# Side-chain requirements of a minibinder against a DUF433 protein

The target was a DUF433 domain-containing protein from cyanobacteria (Cyanophyceae). Its site spanned helices and loops, combining a cluster of basic residues with a largely hydrophobic stretch near the C-terminus.

Target sequence: MTNQPAKTNWKYLEPSPNSWRKQLYLKGTRIKASVIYSDMIVNEMSEADALYNWDFPLEAIHEIIEYCQTHQELLQSEALEERRRLEAKGVIIS

Starting binder, 84 residues: MEEERLLKLMKKIKDLLLKIKNSNPEEAIKYLREFRYVRQSFIEDFLEAPSVSEEIIPFVSILFKPGFSKKELRELIEYFAKNQ

Backbone model:
């Protein structure tokens, strides 16, 4: 019984049912919400920049920002686990 | 099976990076968008694969950089252009 009272009717985001990741993905793609969010931060993208670079509807960009801003602990946890899994398979991350 | 898919994606990524290098900015944006999608598919497939050849692991190390910026993309393109 681990139900969150958070928003659950995302129009552009969906879970990946067979993934170890719990974060949401852009519907119909294999792109994690965190990837788009991180891209915007690292490259100092405006919403218009993100729209141009990713070719998503602006409403989808807004959902990604809202989702990631409200799930920071989850995203941080999964980034650490991703690094661990890559390193366990022999990837060197510097 | 999954290793064969990884090798095809690896080749696709290399081809996309060359196209980005050799295209004007308006053409390059299409390849860059595709590169972003293919890169994510590749990483997810790699993590799901039970075993991979030694050839793939160094490629993942080069491809997966935290904070993948525009500068890092340019460096990646130059790396593959040199080591062809």
């Amino acid at each position: 019984m681990t139900n969150q009272p958070a928003k659950t009717n995302w129009k552009y985001l969906e879970p990946s049912p067979n993934s170890w990741r719990k974060q949401l993905y852009l519907k119909g793609t294999r792109i994690k919400a965190s990837v788009i969010y991180s891209d915007m931060i690292v490259n100092e993208m405006s919403e218009a920049d993100a729209l141009y670079n990713w070719d998503f509807p602006l409403e989808a960009i807004h959902e990604i920002i809202e989702y990631c801003q409200t799930h920071q602990e989850l995203l941080q946890s999964e980034a650490l686990e991703e690094r661990r899994r890559l390193e366990a398979k022999g990837v060197i991350i510097s | 099976m999954e290793e064969e898919r990884l090798l095809k994606l690896m080749k696709k990524i290399k081809d996309l990076l060359l196209k980005i290098k050799n295209s004007n900015p308006e053409e390059a944006i299409k390849y860059l968008r595709e590169f972003r999608y293919v890169r994510q598919s590749f990483i997810e497939d790699f993590l799901e694969a039970p075993s991979v050849s030694e050839e793939i692991i160094p490629f993942v190390s080069i491809l997966f950089k935290p904070g993948f910026s525009k500068k890092e993309l340019r460096e990646l393109i130059e790396y593959f252009a040199k080591n062809q």

All structures and changes in binding were predicted computationally, and none was measured. Each variant was built on the best design so far, termed the reference. Residues belong to the binder unless assigned to the target.

## 1. Q40E/G67A

Q40, in helix 2, lay against target I31 and V35, while loop residue G67 grazed target V42. The binder bearing Q40E/G67A was predicted to outperform the starting design and became the reference. E40 kept its packing and, along with E44, gained a salt bridge to target K32, while A67 met target S38, D39 and V42. Either charge pairing or the added methyl group could explain the gain.

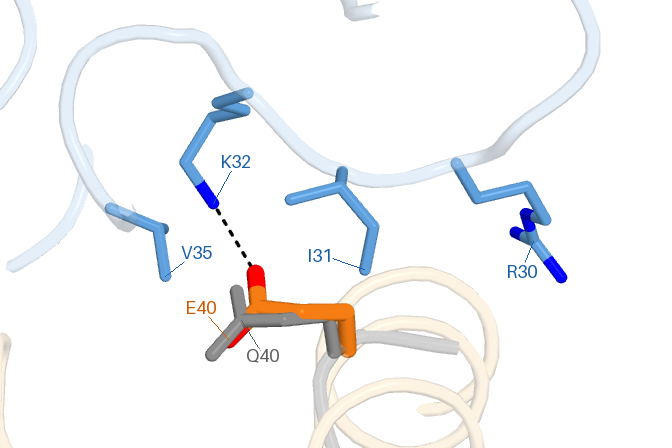
Q40E beside target R30, I31, K32 and V35, with the old side chain gray, the new one orange and target residues blue. Each close-up shows one of several predicted models, with close polar atoms joined by dashes; the description keeps to bonds found in a majority of the models.

## 2. L63I/S69T

L63, in helix 3, had no stable target contact, and loop residue S69 brushed target V42 and N43. After L63I/S69T, the modelled binder held the target more tightly, and both mutations were carried forward. I63 still made no stable contact, whereas T69 rested on target V42. Threonine's extra methyl plausibly suited that valine, although neither mutation was tested alone.

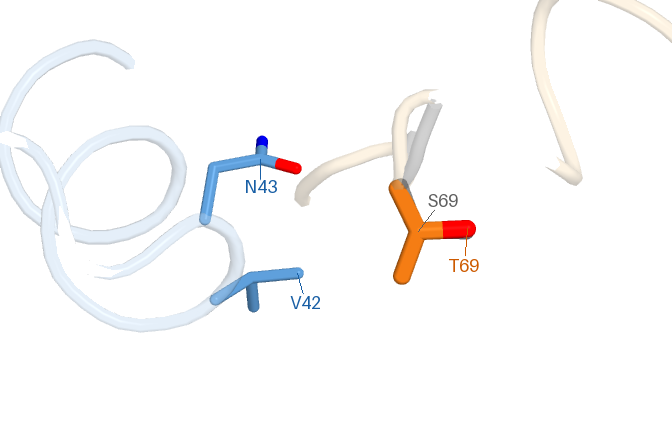
S69T beside target V42 and N43.

## 3. E40R/F46Y/A67G

E40 paired with target K32, F46 in helix 2 covered target L86, K89 and V91, and A67 touched target S38 and V42. Introducing E40R/F46Y/A67G was predicted to weaken binding greatly. Y46 preserved its packing, but G67 lost most of its contact, and R40, despite pairing with target E82, approached target R21 and K32. Repulsion and poorer loop packing probably contributed.

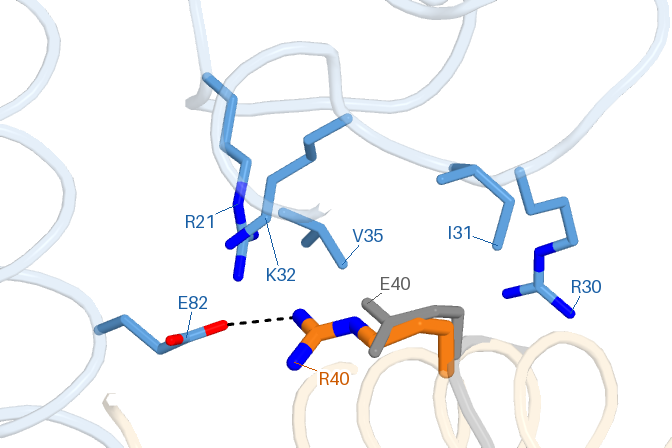
E40R among target R21, K32, V35 and E82.

## 4. I57W/S61V/A67R

In helix 3, I57 lay on target G90 and V91, and S61 hydrogen-bonded to the backbone of target I92; A67 met target S38 and V42. The binder bearing I57W/S61V/A67R fell far below the reference in the predictions. W57 stayed on the target, but V61 and R67 made no lasting contact. Valine lacks serine's hydroxyl, and arginine was perhaps too large for alanine's place.

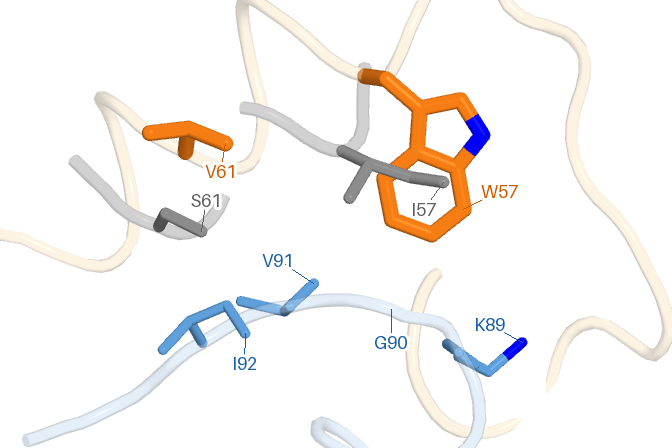
I57W and S61V beside target K89, G90, V91 and I92.

## 5. E44R/F46K/T69I

E44, in helix 2, bridged target R21 and K32, F46 covered the patch around target L86, and T69 touched target V42. After E44R/F46K/T69I, the computed hold on the target was far looser. The binder could not be placed reliably, leaving its contacts unknown. Two new positive charges facing a basic surface were a plausible cause.

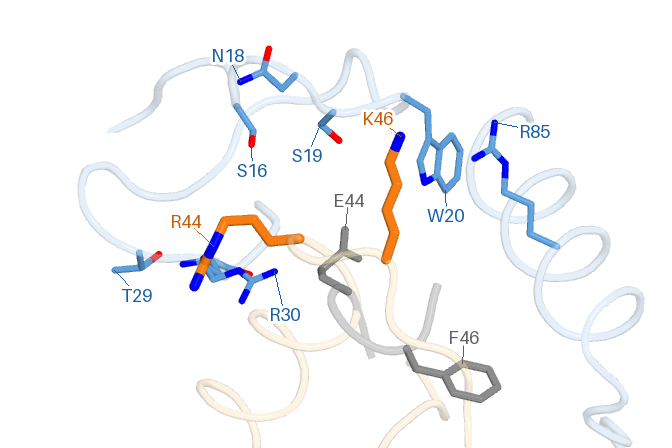
E44R and F46K laid onto the reference pose, near target S19, W20, R30 and R85.

## 6. L47R/A49L

L47, in helix 2, rested on target R85 and L86, and the loop backbone at A49 bonded to target K89. With L47R/A49L introduced, binding was expected to weaken sharply. L49 kept the backbone bond, but R47 lost leucine's packing and neared target R21, and both salt bridges to target K32 disappeared. Arginine therefore seemed the likelier cause.

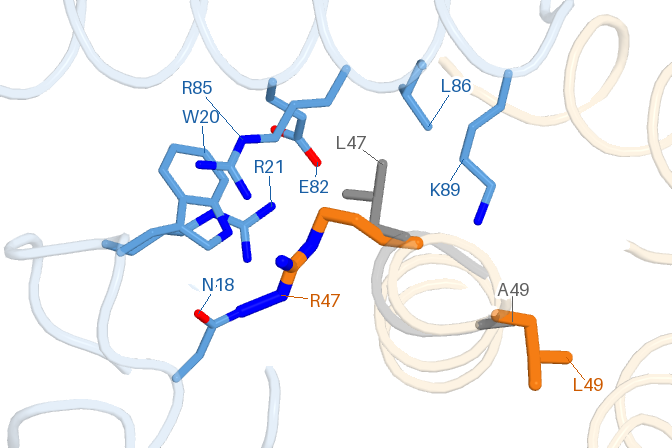
L47R and A49L near target R21, R85, L86 and K89.

## 7. E44R/F46I/L47Y

E44 paired with target R21 and K32, while F46 and L47 shared target L86. The binder bearing E44R/F46I/L47Y was predicted to underperform the reference by a wide margin. R44 lost both salt bridges and lay near target R30, and I46 scarcely reached its patch. New contacts from Y47 to target W20, R21 and E82 apparently could not compensate.

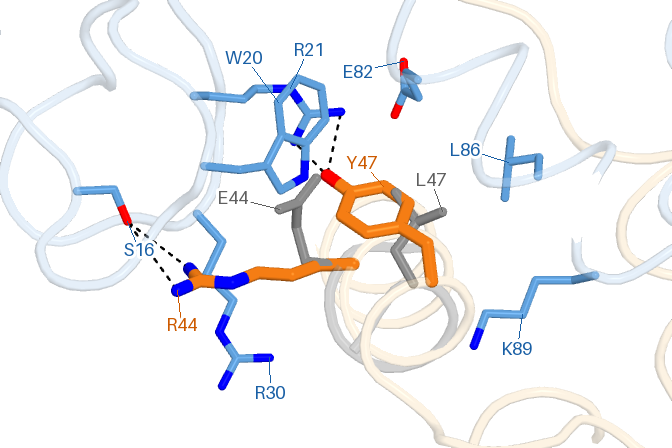
L47Y and E44R among target W20, R21, R30 and E82.

## 8. F46R/I57W

F46 and I57 converged on target V91. After F46R/I57W, the modelled binder held on much more loosely than the reference. R46 placed its charge beside target K89, W57 made no stable contact, and V60 and S61 lost their interactions with target V91 and I92, respectively. Charge, bulk or both may have unseated helix 3.

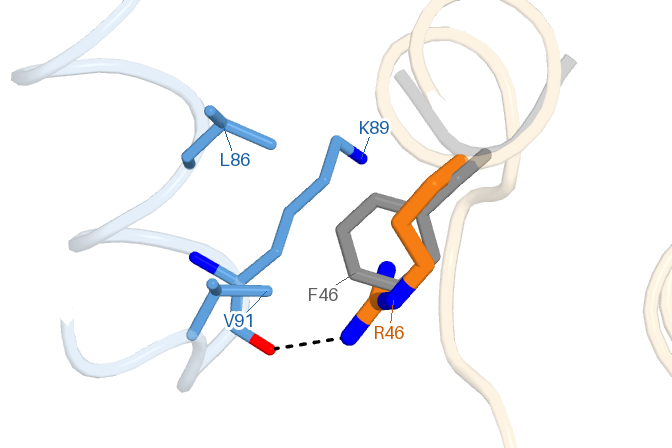
F46R beside target L86, K89 and V91.

## 9. M1S/D45S

The N-terminal M1 had no persistent contact, while D45 in helix 2 formed a salt bridge with target R30. Introducing M1S/D45S left predicted binding about the same, and the reference was retained. S1 remained free, S45 hydrogen-bonded to target R30, and E48 took over the salt bridge, which may have made the charge at 45 dispensable.

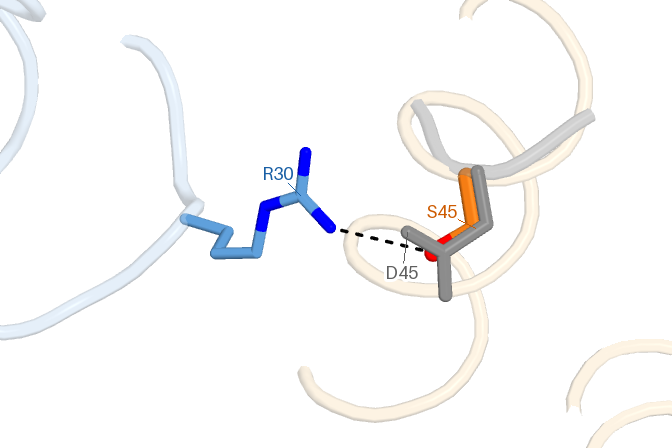
D45S beside target R30.

## 10. Y37I/S41D/F64Y

In helix 2, Y37 touched target T29, I31 and F56, and S41 touched target R30; loop residue F64 lay on target E82, L86 and I93. The binder bearing Y37I/S41D/F64Y was predicted to perform like the reference and was not adopted. I37 retained only target I31, D41 paired with target R30, and Y64 kept target L86 and I93. The new salt bridge may have offset lost packing.

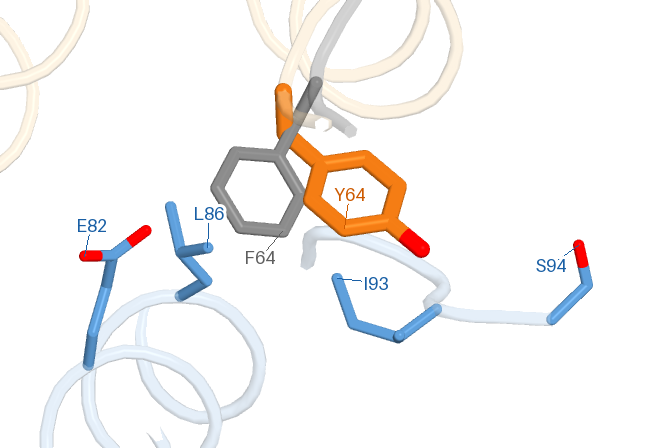
F64Y near target E82, L86 and I93.

## 11. L47I/I57W/A67R

L47 contacted target R85 and L86, I57 target G90 and V91, and A67 target S38 and V42. After L47I/I57W/A67R, the computed association was far looser. I47 stayed packed, but W57 only skimmed target K89 and R67 disengaged. The bonds from R36 to target D39 and from S61 to target I92 also vanished. The two bulky replacements were the likelier causes.

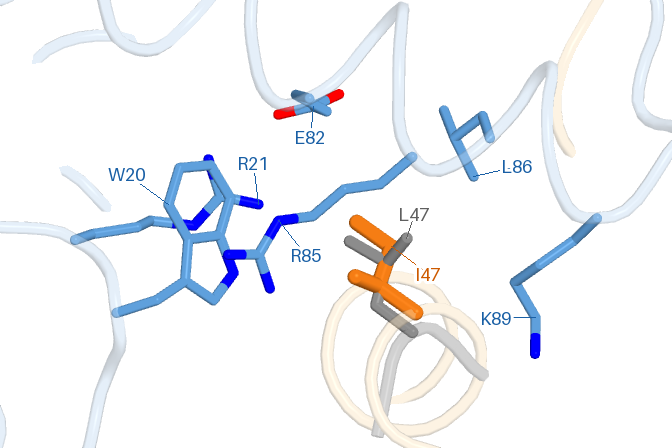
L47I near target E82, R85 and L86.

## 12. E44Q/I57K/S61M

E44 bridged target R21 and K32, while I57 and S61 engaged target G90 to I92. Introducing E44Q/I57K/S61M was expected to weaken binding. Q44 touched target R30 without any salt bridge, K57 made only glancing contact, and M61 traded a hydrogen bond for packing on target V91 and I92. That packing presumably fell short of what was lost.

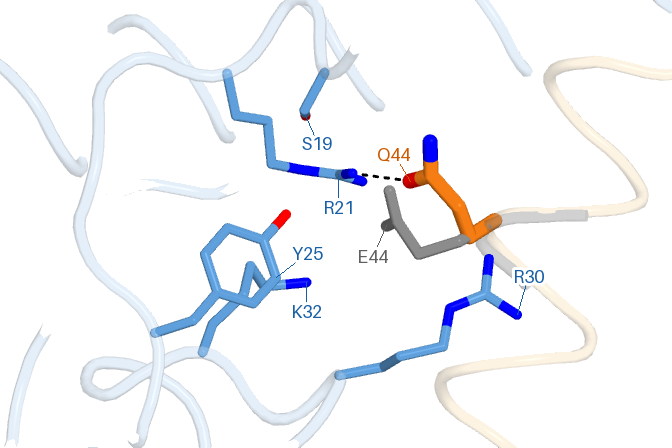
E44Q among target R21, Y25, R30 and K32.

## 13. E40L/F46W

E40 paired with target K32, and F46 covered target L86, K89 and V91. The binder bearing E40L/F46W greatly underperformed the reference in the predictions. W46 preserved those contacts, and L40 lay against target I31, V35 and W54 but could form no salt bridge. The missing charge offered the simplest explanation, although tryptophan's size could also have mattered.

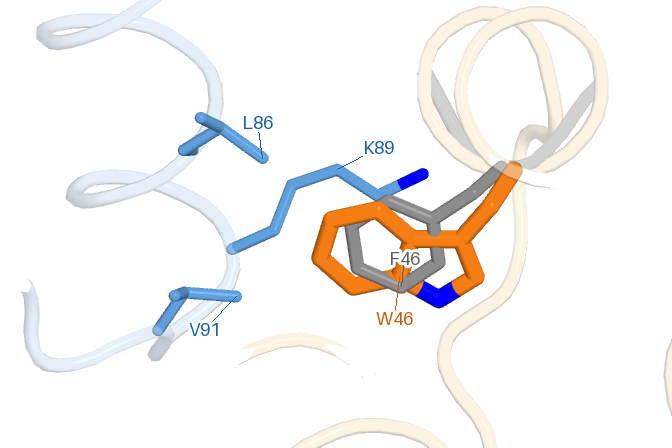
F46W beside target L86, K89 and V91.

## 14. I29H/L47Y

I29, in helix 2, leaned on target Y52, and L47 on target R85 and L86. After I29H/L47Y, the binder was predicted to hold on far more loosely. Both new residues kept their packing and added hydrogen bonds, H29 to the backbone of target Y52 and Y47 to target E82. The contacts did not explain the decline.

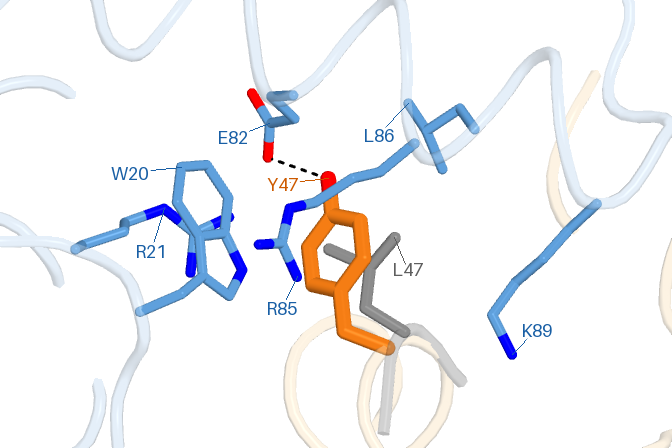
L47Y near target E82, R85 and L86.

## 15. A67I/T69Y

A67 and T69 both rested on target V42. With A67I/T69Y introduced, modelled binding weakened. I67 had no lasting contact, Y69 lay on target N43, and the backbones of F68 and K70 lost their hydrogen bonds to that asparagine. Larger side chains probably kept the loop from seating closely.

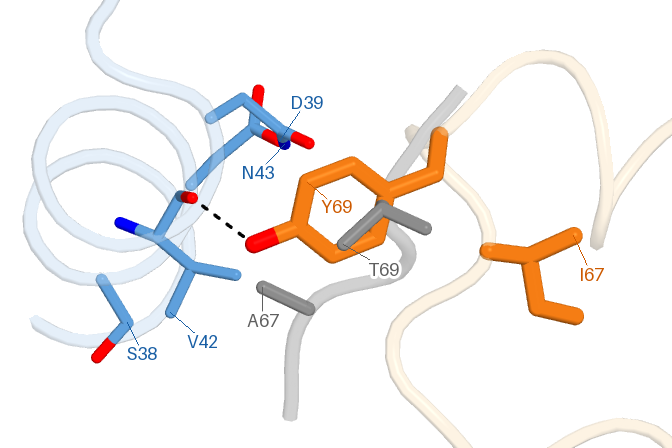
T69Y and A67I near target S38, D39, V42 and N43.

## 16. R36K/Y37I/K70N

R36, in helix 2, engaged target D39, N53 and W54, and Y37 touched target T29, I31 and F56. The backbone of K70, in helix 4, bonded to target N43. The binder bearing R36K/Y37I/K70N was predicted to outperform the reference and replaced it. K36 and N70 reproduced the earlier interactions, while I37 kept only target I31. No new contact accounted for the gain, and no single mutation could be credited.

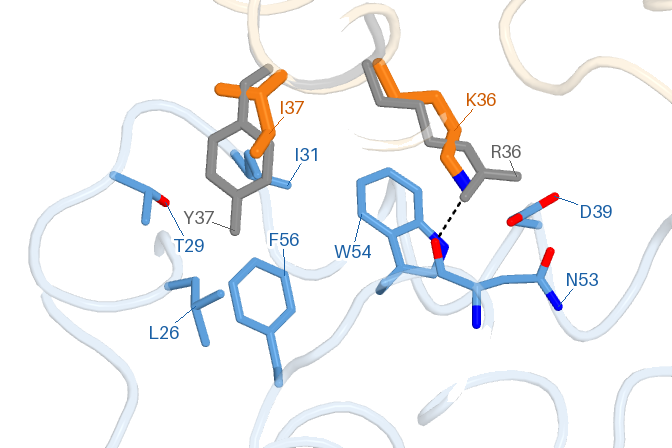
R36K and Y37I among target I31, D39, N53, W54 and F56.

## 17. D45P/F64Y

D45 paired with target R30, and F64 lay on target E82, L86 and I93. After D45P/F64Y, the computed hold was much looser than that of the new reference. P45 hardly reached target R30, which S41 also lost, while Y64 left target I93 and hydrogen-bonded to target E82. Since D45S and F64Y had each been tolerated in other combinations, distortion of helix 2 by proline was the likelier cause.

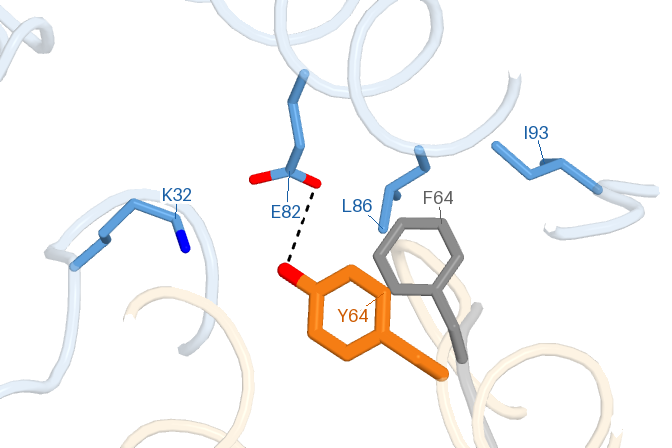
F64Y near target K32, E82, L86 and I93.

## The resulting design and the target's preferences

Variant 16 was the best overall. It carried R36K/Y37I/Q40E/L63I/G67A/S69T/K70N and was predicted to bind far better than the starting design, with a confidently modelled interface.

Final sequence: MEEERLLKLMKKIKDLLLKIKNSNPEEAIKYLREFKIVRESFIEDFLEAPSVSEEIIPFVSIIFKPAFTNKELRELIEYFAKNQ

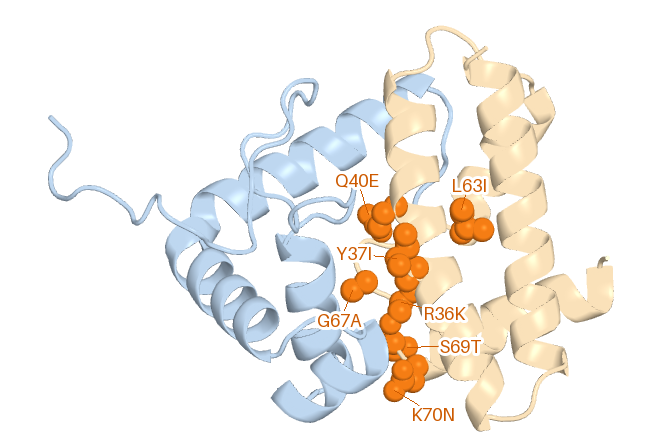
The final complex, with the target pale blue, the binder pale orange and side chains that differ from the start as orange spheres.

Because mutations were always combined, preferences at single positions remained inferences. Along helix 2, the predictions favored complementary charges: glutamates at 40 and 44 facing target K32 and R21, and basic residues at 33 and 36 facing target D55 and D39. Positions 37, 41 and 45 were more permissive, accepting isoleucine, aspartate and serine, respectively.

Against target L86 to I93, they favored the hydrophobic set F46, L47, I57, V60 and F64, with S61 bonding to the target backbone. Near target V42 and N43, they favored compact, methyl-bearing residues, alanine at 67 and threonine at 69. The features to avoid, as predicted, were positive charge at 40, 44, 46 or 47, larger aromatics at 46, 47 or 57, bulk at 67, and proline at 45.